The target is a FlgD Ig-like domain-containing protein from the FCB group: MQLKQNYPNPFNPATTIPFALSADLFANGHRPVVSLKIYNVLAQLVATPILQGSGEQVDNLQLSCSSATECSFSAYWDGNVRSTGQQAASGVYIYQLVVDGRRFTKKMIIMK

The starting binder is a nanobody: QVQLVETGGGLVQAGGSLRLSCAASGNIGGSDYDGWYRQAPGKQRELVAAIDKDGKTLYADSVQGRFTISRDNAKNAVYLQMNSLTPEDTAVYFCNALYEDSGGEFGFKFYWGQGTQVTVSS

The two are predicted to dock like this:
């Protein structure tokens, strides 16, 4: 499984966060539980992006896949801080993918 | 532990220049990202400039063309050259460093300096 670099990066105001899960995570009817969260450099939660296609927030979301090898997903963030509805300030942000309790992190950059 | 110390702040007249320095101590490895932030009275801390481990830079619009961030890896130091200063640049300037921490909660560890005051008089 792989958390990929967001694109565009740097971005303003919106970005896509791709990730891929190995098909073996879906074996025997298992549906992995996935969360994707965005934090600022003060470790404060900024947003939970939505899954492209379904529009559901990637927050304890069960995923399904019919591919034999690898399942690709994309999350979308419009650049808004969830608690305020205002656009996030320029800076470095961390996004963390959690798949069945396993953590993957990358950084991304907002540049206004 | 990594400690960041800013130096080079002070009082300067509008149109003048300052060079801020941020030295890291106790660092076992290089930072993944270094940045300068500033905070004016009554305002939130905002990004001024950043440089990644590959030397790629970015700047806030308000300082583009006037400020230059650079890094000296041999000295574990990051600099902010500030030219053509205006009173709107008056703030406490903080350096920030981000290190990979694969065993940590976020996969990164953030360090902040205590800040250095920059005051630009008209």
């Amino acid at each position: 499984m792989q958390l990929k670099q967001n694109y565009p990066n740097p971005f303003n105001p919106a970005t896509t966060i791709p990730f891929a899960l190995s098909a073996d995570l879906f074996a025997n009817g298992h549906r992995p539980v996935v969360s994707l969260k965005i934090y600022n450099v003060l470790a404060q939660l900024v947003a939970t992006p939505i899954l492209q296609g379904s529009g559901e927030q990637v927050d304890n979301l069960q995923l399904s896949c019919s591919s034999a090898t690898e399942c690709s997903f994309s999350a979308y963030w419009d650049g808004n801080v969830r608690s305020t509805g205002q656009q996030a300030a320029s800076g470095v942000y961390i996004y963390q993918l959690v798949v069945d309790g396993r953590r993957f992190t990358k950084k991304m950059i907002i540049m206004k | 532990q990594v400690q960041l110390v800013e130096t080079g702040g002070g009082l300067v007249q509008a149109g003048g220049s300052l060079r801020l320095s941020c030295a890291a101590s106790g660092n076992i490895g290089g930072s993944d990202y270094d940045g300068w932030y500033r905070q004016a009275p009554g305002k939130q801390r905002e990004l001024v400039a950043a440089i990644d481990k590959d030397g790629k830079t970015l700047y806030a619009d308000s300082v583009q063309g006037r400020f230059t961030i650079s890094r000296d890896n041999a000295k574990n130091a990051v600099y902010l050259q500030m030219n053509s200063l205006t009173p709107e640049d008056t703030a406490v300037y903080f350096c920030n460093a981000l290190y990979e921490d694969s065993g940590g909660e976020f996969g990164f560890k953030f360090y902040w300096g205590q800040g250095t005051q920059v005051t630009v008089s008209s």

The site spans target strands carrying Tyr39, Val92, Ile94, Gln96 and the stretch from Arg103 to Ile110, plus loop residues including Val41, Ser90 and Met111. Numbering runs sequentially along each chain, without an antibody scheme, and every edit is to the binder. All structures and binding effects here are computed, not measured.

## Trial 1: position 105

Q: Glutamate 105, in CDR3, makes a backbone hydrogen bond with target Gln96. Does changing it to asparagine damage binding?

A: No, predicted binding is stable. Asn105 keeps the bond, which probably depends little on the side chain. The starting sequence remains the working design.

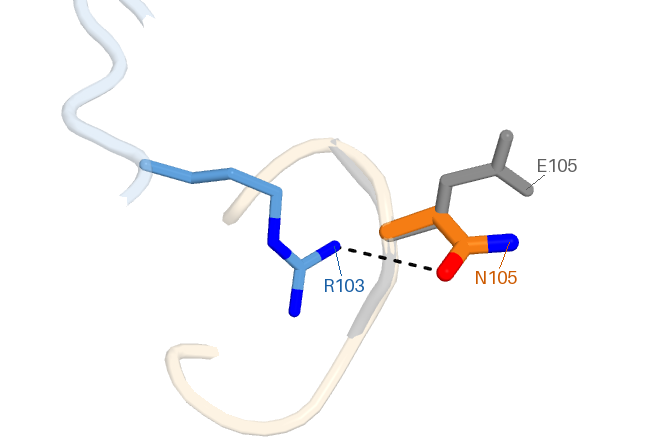
Glutamate 105 to asparagine near target Arg103, with old side chains gray, new ones orange and target residues blue. In every panel, a dashed line is a polar contact in that particular model; the discussion ignores those that don't recur across predictions.

## Trial 2: positions 32, 105 and 110

Q: Binder Asp32 forms a salt bridge with target Lys107, Glu105 bonds to target Gln96, and Phe110 rests on target Val41 and Ile94. Is it neutral to change aspartate 32 to glycine, glutamate 105 to tryptophan and phenylalanine 110 to aspartate?

A: No, the prediction is far worse, with no reliable placement of the binder. Putting a charge against hydrophobic residues is a plausible cause, though the edits cannot be separated.

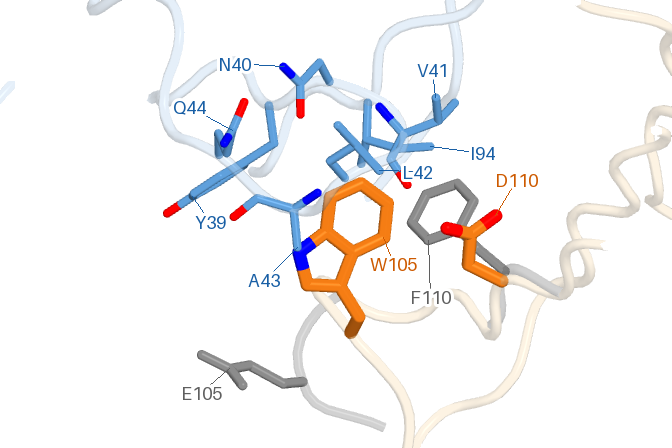
Glutamate 105 to tryptophan and phenylalanine 110 to aspartate, overlaid on the earlier pose near target Val41 and Ile94.

## Trial 3: positions 32 and 105

Q: Binder Asp32 and Glu105 still meet target Lys107 and Gln96. Does changing aspartate 32 to glutamate and glutamate 105 to tyrosine gain or lose affinity?

A: Neither; predicted affinity is conserved. The salt bridge and backbone bond survive, and Tyr105 adds contact with target Gln96 and Arg103 to no evident benefit.

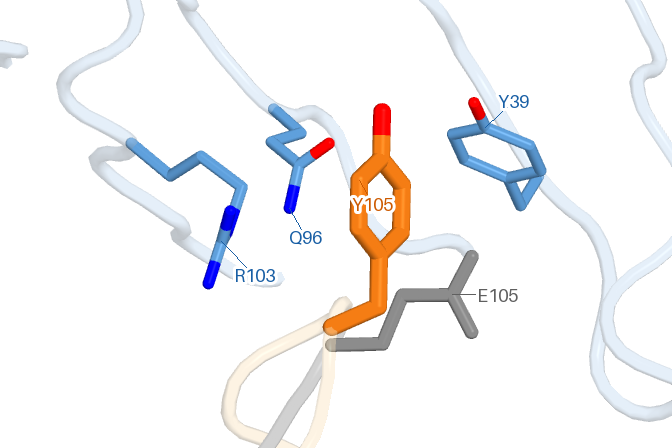
Glutamate 105 to tyrosine near target Tyr39, Gln96 and Arg103.

## Trial 4: position 100

Q: Glutamate 100, in CDR3, has no steady target contact. Does changing it to tyrosine hurt binding?

A: No, predicted binding improves, and this becomes the working design. Tyr100 lies against target Thr105 and hydrogen-bonds to the backbone of target Lys107, while nearby loop contacts rearrange. Tyrosine probably suits this strand by offering both a flat ring and a hydroxyl.

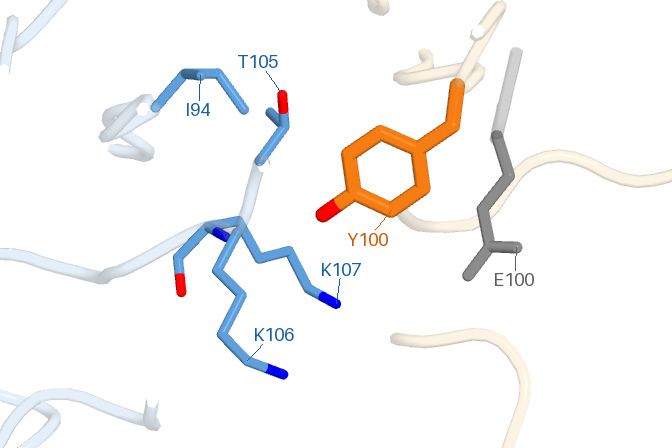
Glutamate 100 to tyrosine near target Thr105 and Lys107.

## Trial 5: positions 100 and 107

Q: Binder Tyr100 holds target Thr105 and Lys107, while Gly107 grazes target Gln96 and Arg103. Is changing tyrosine 100 to lysine and glycine 107 to arginine neutral?

A: No, it is predicted to be highly detrimental, leaving no dependable pose. Both edits bring positive charge toward an already positive strand, so repulsion may compound the loss of the ring.

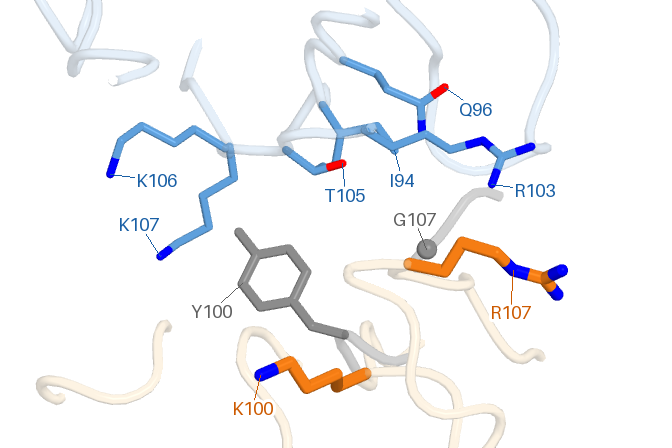
Tyrosine 100 to lysine and glycine 107 to arginine near target Arg103, Thr105 and Lys107.

## Trial 6: position 110

Q: Phenylalanine 110, in CDR3, covers target Val41, Val92 and Ile94. Does changing it to arginine gain or lose affinity?

A: It loses a great deal of predicted affinity, and no convincing complex emerges. This lone edit suggests that the hydrophobic patch needs a nonpolar partner.

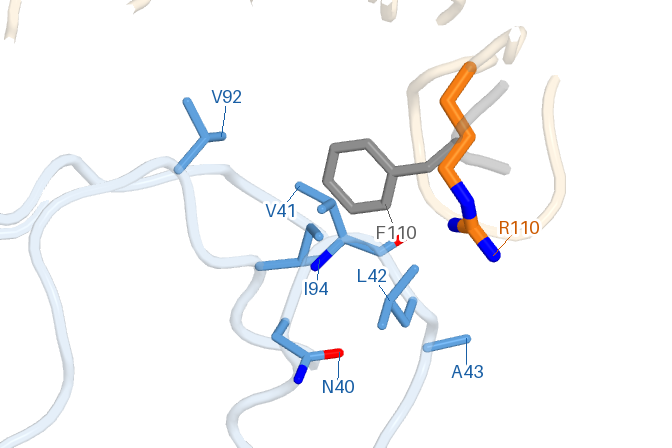
Phenylalanine 110 to arginine near target Val41, Val92 and Ile94.

## Trial 7: positions 32 and 33

Q: In CDR1, Asp32 pairs with target Lys107, and Tyr33 touches target Val92, Lys107 and Ile109. Does changing aspartate 32 to glutamate and tyrosine 33 to valine damage binding?

A: No, modelled binding holds steady. Glu32 only brushes target Lys107, and Val33 keeps target Val92 and Lys107. Apparently neither the salt bridge nor the ring is indispensable.

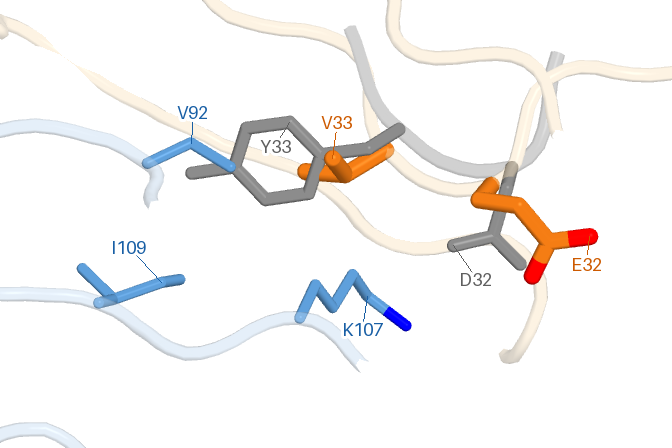
Aspartate 32 to glutamate and tyrosine 33 to valine near target Val92, Lys107 and Ile109.

## Trial 8: position 32

Q: Is changing aspartate 32, the partner of target Lys107, to tryptophan neutral?

A: No, predicted binding weakens. The salt bridge goes, Trp32 settles against target Thr105, and binder Tyr100 loses its hold on that strand. The large ring may be competing for the tyrosine's space.

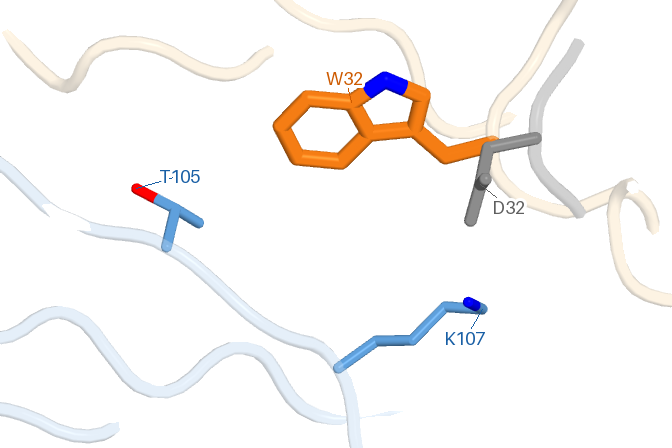
Aspartate 32 to tryptophan near target Thr105 and Lys107.

## Trial 9: positions 33 and 106

Q: Binder Tyr33 touches target Val92, Lys107 and Ile109, and Phe106 makes backbone bonds with target Gln96 and Arg103. Does changing tyrosine 33 to isoleucine and phenylalanine 106 to leucine gain or lose affinity?

A: It gains substantially in predicted affinity, and both edits join the working design. Ile33 meets target Val92 and Lys107, while Leu106 keeps the backbone bonds and reaches target Tyr39. Binder Leu47 gains a backbone bond with target Ser90, though Tyr100 and Ser102 lose their hydrogen bonds. Smaller aliphatic side chains may seat better, but neither edit can take sole credit.

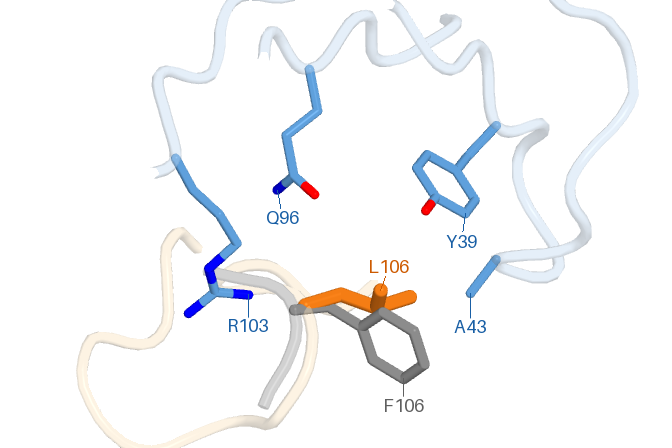
Phenylalanine 106 to leucine near target Tyr39, Gln96 and Arg103.

## Trial 10: positions 34, 58 and 105

Q: Binder Asp34 has no steady contact, Leu58 touches target Pro10, Ile109 and Met111, and Glu105 now makes a backbone bond with target Arg103. Does changing aspartate 34 to threonine, leucine 58 to phenylalanine and glutamate 105 to proline harm binding?

A: No, computed binding improves, and all three carry forward. Thr34 stays out of contact, Phe58 touches target Pro10 and Ile109, and Pro105 keeps the bond. Binder Ile33 reaches target Ile109, and Tyr100 and Ser102 regain their hydrogen bonds. Proline may steady the loop, though its share is unknown.

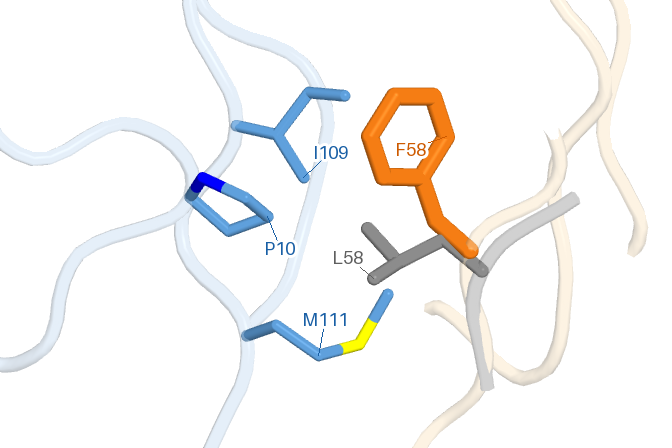
Leucine 58 to phenylalanine near target Pro10, Ile109 and Met111.

## Trial 11: positions 32, 59 and 108

Q: Binder Asp32 pairs with target Lys107, Tyr59 skims target Met111, and Phe108 spans target Tyr39, Ala43 and Ile94. Is changing aspartate 32 to tyrosine, tyrosine 59 to tryptophan and phenylalanine 108 to methionine neutral?

A: No, predicted binding falls sharply. Tyr32 trades the salt bridge for a bond to the target's backbone, Trp59 stays marginal, and Met108 retains only target Ile94. Reduced hydrophobic coverage and the lost charge pair may both contribute.

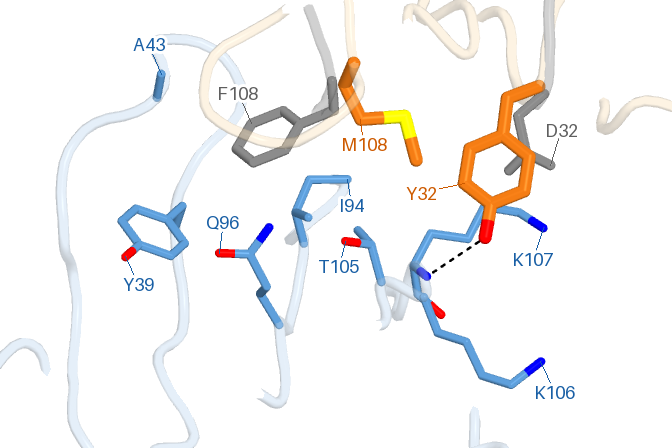
Phenylalanine 108 to methionine and aspartate 32 to tyrosine near target Tyr39, Ile94 and Lys107.

## Trial 12: positions 32, 102 and 110

Q: Binder Asp32 pairs with target Lys107, Ser102 makes a backbone bond with target Arg103, and Phe110 covers target Val41, Val92 and Ile94. Does changing aspartate 32 to phenylalanine, serine 102 to asparagine and phenylalanine 110 to valine gain or lose affinity?

A: It loses heavily in the prediction. Phe32 touches target Lys107, whose salt bridge passes to binder Asp52, and Asn102 keeps its bond. Val110 reaches only target Val41, so it may be too small for the patch, though it is not tested alone.

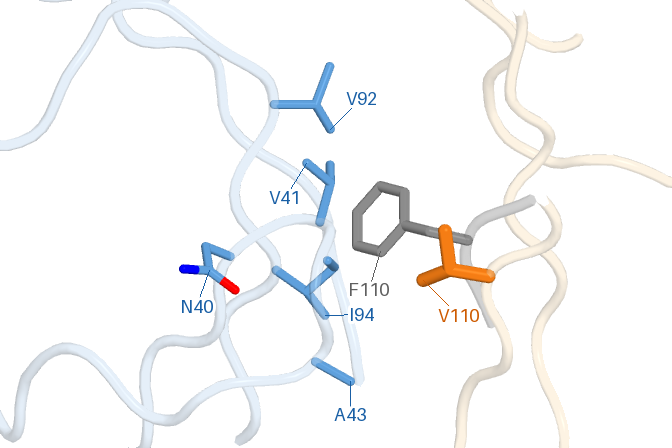
Phenylalanine 110 to valine near target Val41, Val92 and Ile94.

## Trial 13: positions 98 and 107

Q: Binder Leu98 contacts target Ile94 and Lys107, and Gly107 grazes target Arg103. Does changing leucine 98 to proline and glycine 107 to tryptophan damage binding?

A: Yes, predicted binding suffers badly, with no trustworthy pose. Proline could distort the base of CDR3, and tryptophan could crowd the loop.

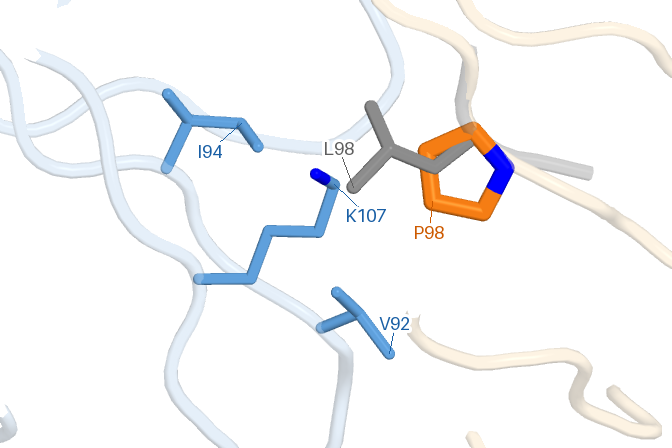
Leucine 98 to proline near target Val92, Ile94 and Lys107.

## Trial 14: position 102

Q: Serine 102 bonds through its backbone to target Arg103. Is changing it to threonine neutral?

A: Yes, neutral as modelled. The bond persists, and the extra methyl group seems to add nothing.

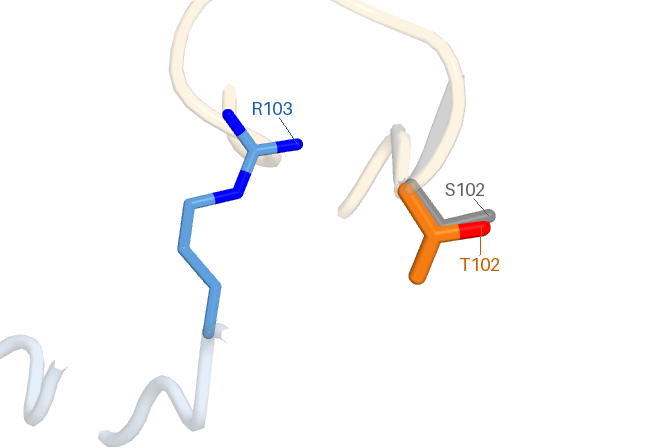
Serine 102 to threonine near target Arg103.

## Trial 15: position 33

Q: Isoleucine 33 sits against target Val92, Lys107 and Ile109. Does changing it to leucine gain or lose affinity?

A: It loses predicted affinity. Leu33 touches the same residues, so the contacts do not explain the drop. Isoleucine's branch near the backbone may simply fit better.

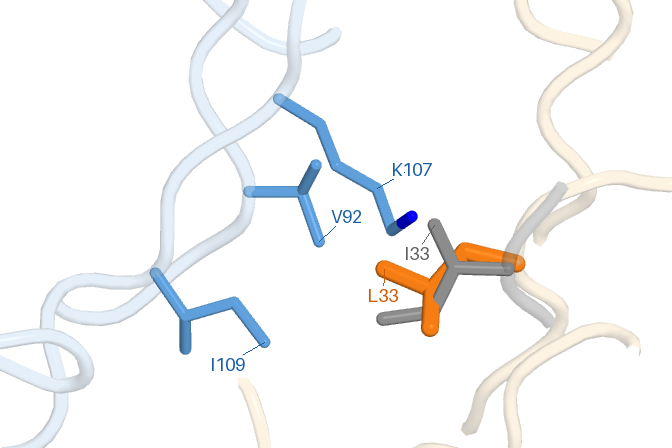
Isoleucine 33 to leucine near target Val92, Lys107 and Ile109.

## Trial 16: positions 102, 105 and 107

Q: Binder Ser102 and Pro105 make backbone bonds with target Arg103, which Gly107 grazes. Does changing serine 102 to tyrosine, proline 105 to glutamate and glycine 107 to aspartate hurt binding?

A: No, predicted binding is stable. Tyr102 loses its bond, Glu105 keeps its own, and Asp107 forms a salt bridge with target Arg103 and a hydrogen bond with target Thr105. Gains and losses may cancel.

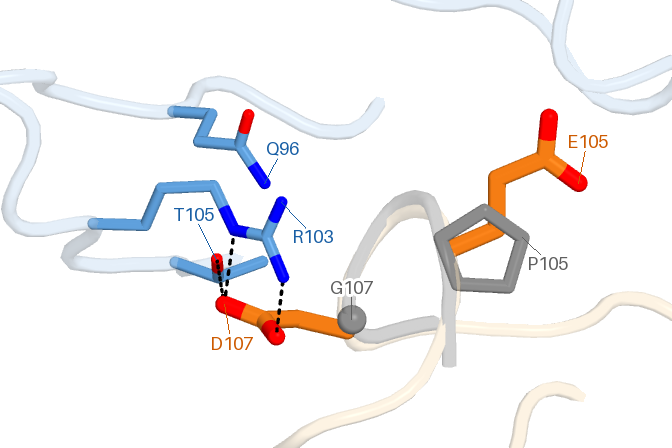
Glycine 107 to aspartate and proline 105 to glutamate near target Gln96, Arg103 and Thr105.

## Trial 17: position 59

Q: Tyrosine 59, in CDR2, only skims target Met111. Is changing it to phenylalanine neutral?

A: Yes, the prediction is about the same. Phe59 is equally peripheral, so the hydroxyl seems unimportant.

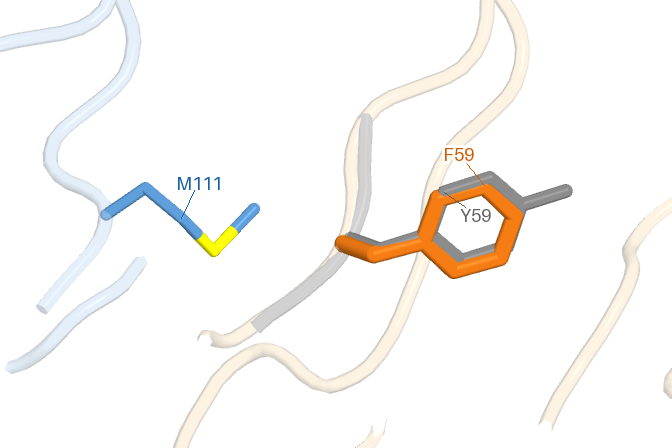
Tyrosine 59 to phenylalanine near target Met111.

## Trial 18: position 107

Q: Glycine 107 lies just within reach of target Arg103. Does changing it to leucine gain or lose affinity?

A: It loses computed affinity. Leu107 presses against target Arg103 and Thr105, but binder Tyr100 and Ser102 lose their contacts. Nonpolar bulk probably displaces them without the polar compensation aspartate offers.

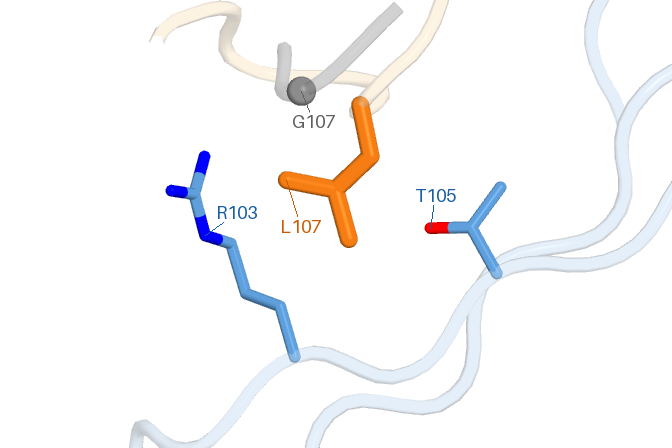
Glycine 107 to leucine near target Arg103 and Thr105.

## What this target wants

The best design comes from trial 10, has a confidently modelled interface and is predicted to bind far better than the start: QVQLVETGGGLVQAGGSLRLSCAASGNIGGSDITGWYRQAPGKQRELVAAIDKDGKTFYADSVQGRFTISRDNAKNAVYLQMNSLTPEDTAVYFCNALYYDSGGPLGFKFYWGQGTQVTVSS

It carries Ile33, Thr34, Phe58, Tyr100, Pro105 and Leu106.

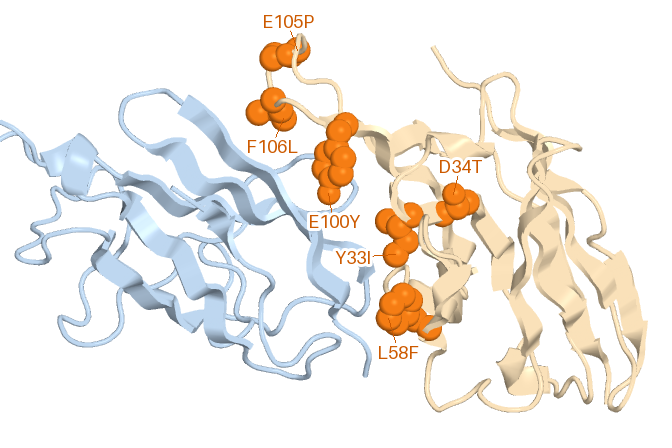
The final complex, with the target pale blue, the binder pale orange and changed side chains as orange spheres.

The predictions favor broad hydrophobic coverage of target Tyr39, Val41, Val92 and Ile94, supplied by binder Phe108 and Phe110 with Leu98 and Leu106. Framework residues Tyr37, Leu47 and Trp112 extend the interface, and Phe58 covers target Pro10 and Ile109, though none of these four is tested alone.

Along the target strand from Arg103 to Ile109, they favor tyrosine at binder position 100, isoleucine over leucine at 33, and a small acidic residue at 32. Binder positions 102 and 105 bond through the backbone and tolerate varied side chains, while 107 accepts glycine or, alongside other edits, aspartate.

They disfavor charge at binder position 110, large rings at 32 and nonpolar bulk at 107. With less certainty, because those edits come in groups, they also argue against giving up the rings at 108 and 110, placing proline at 98, or adding positive charge opposite target Arg103 and Lys107.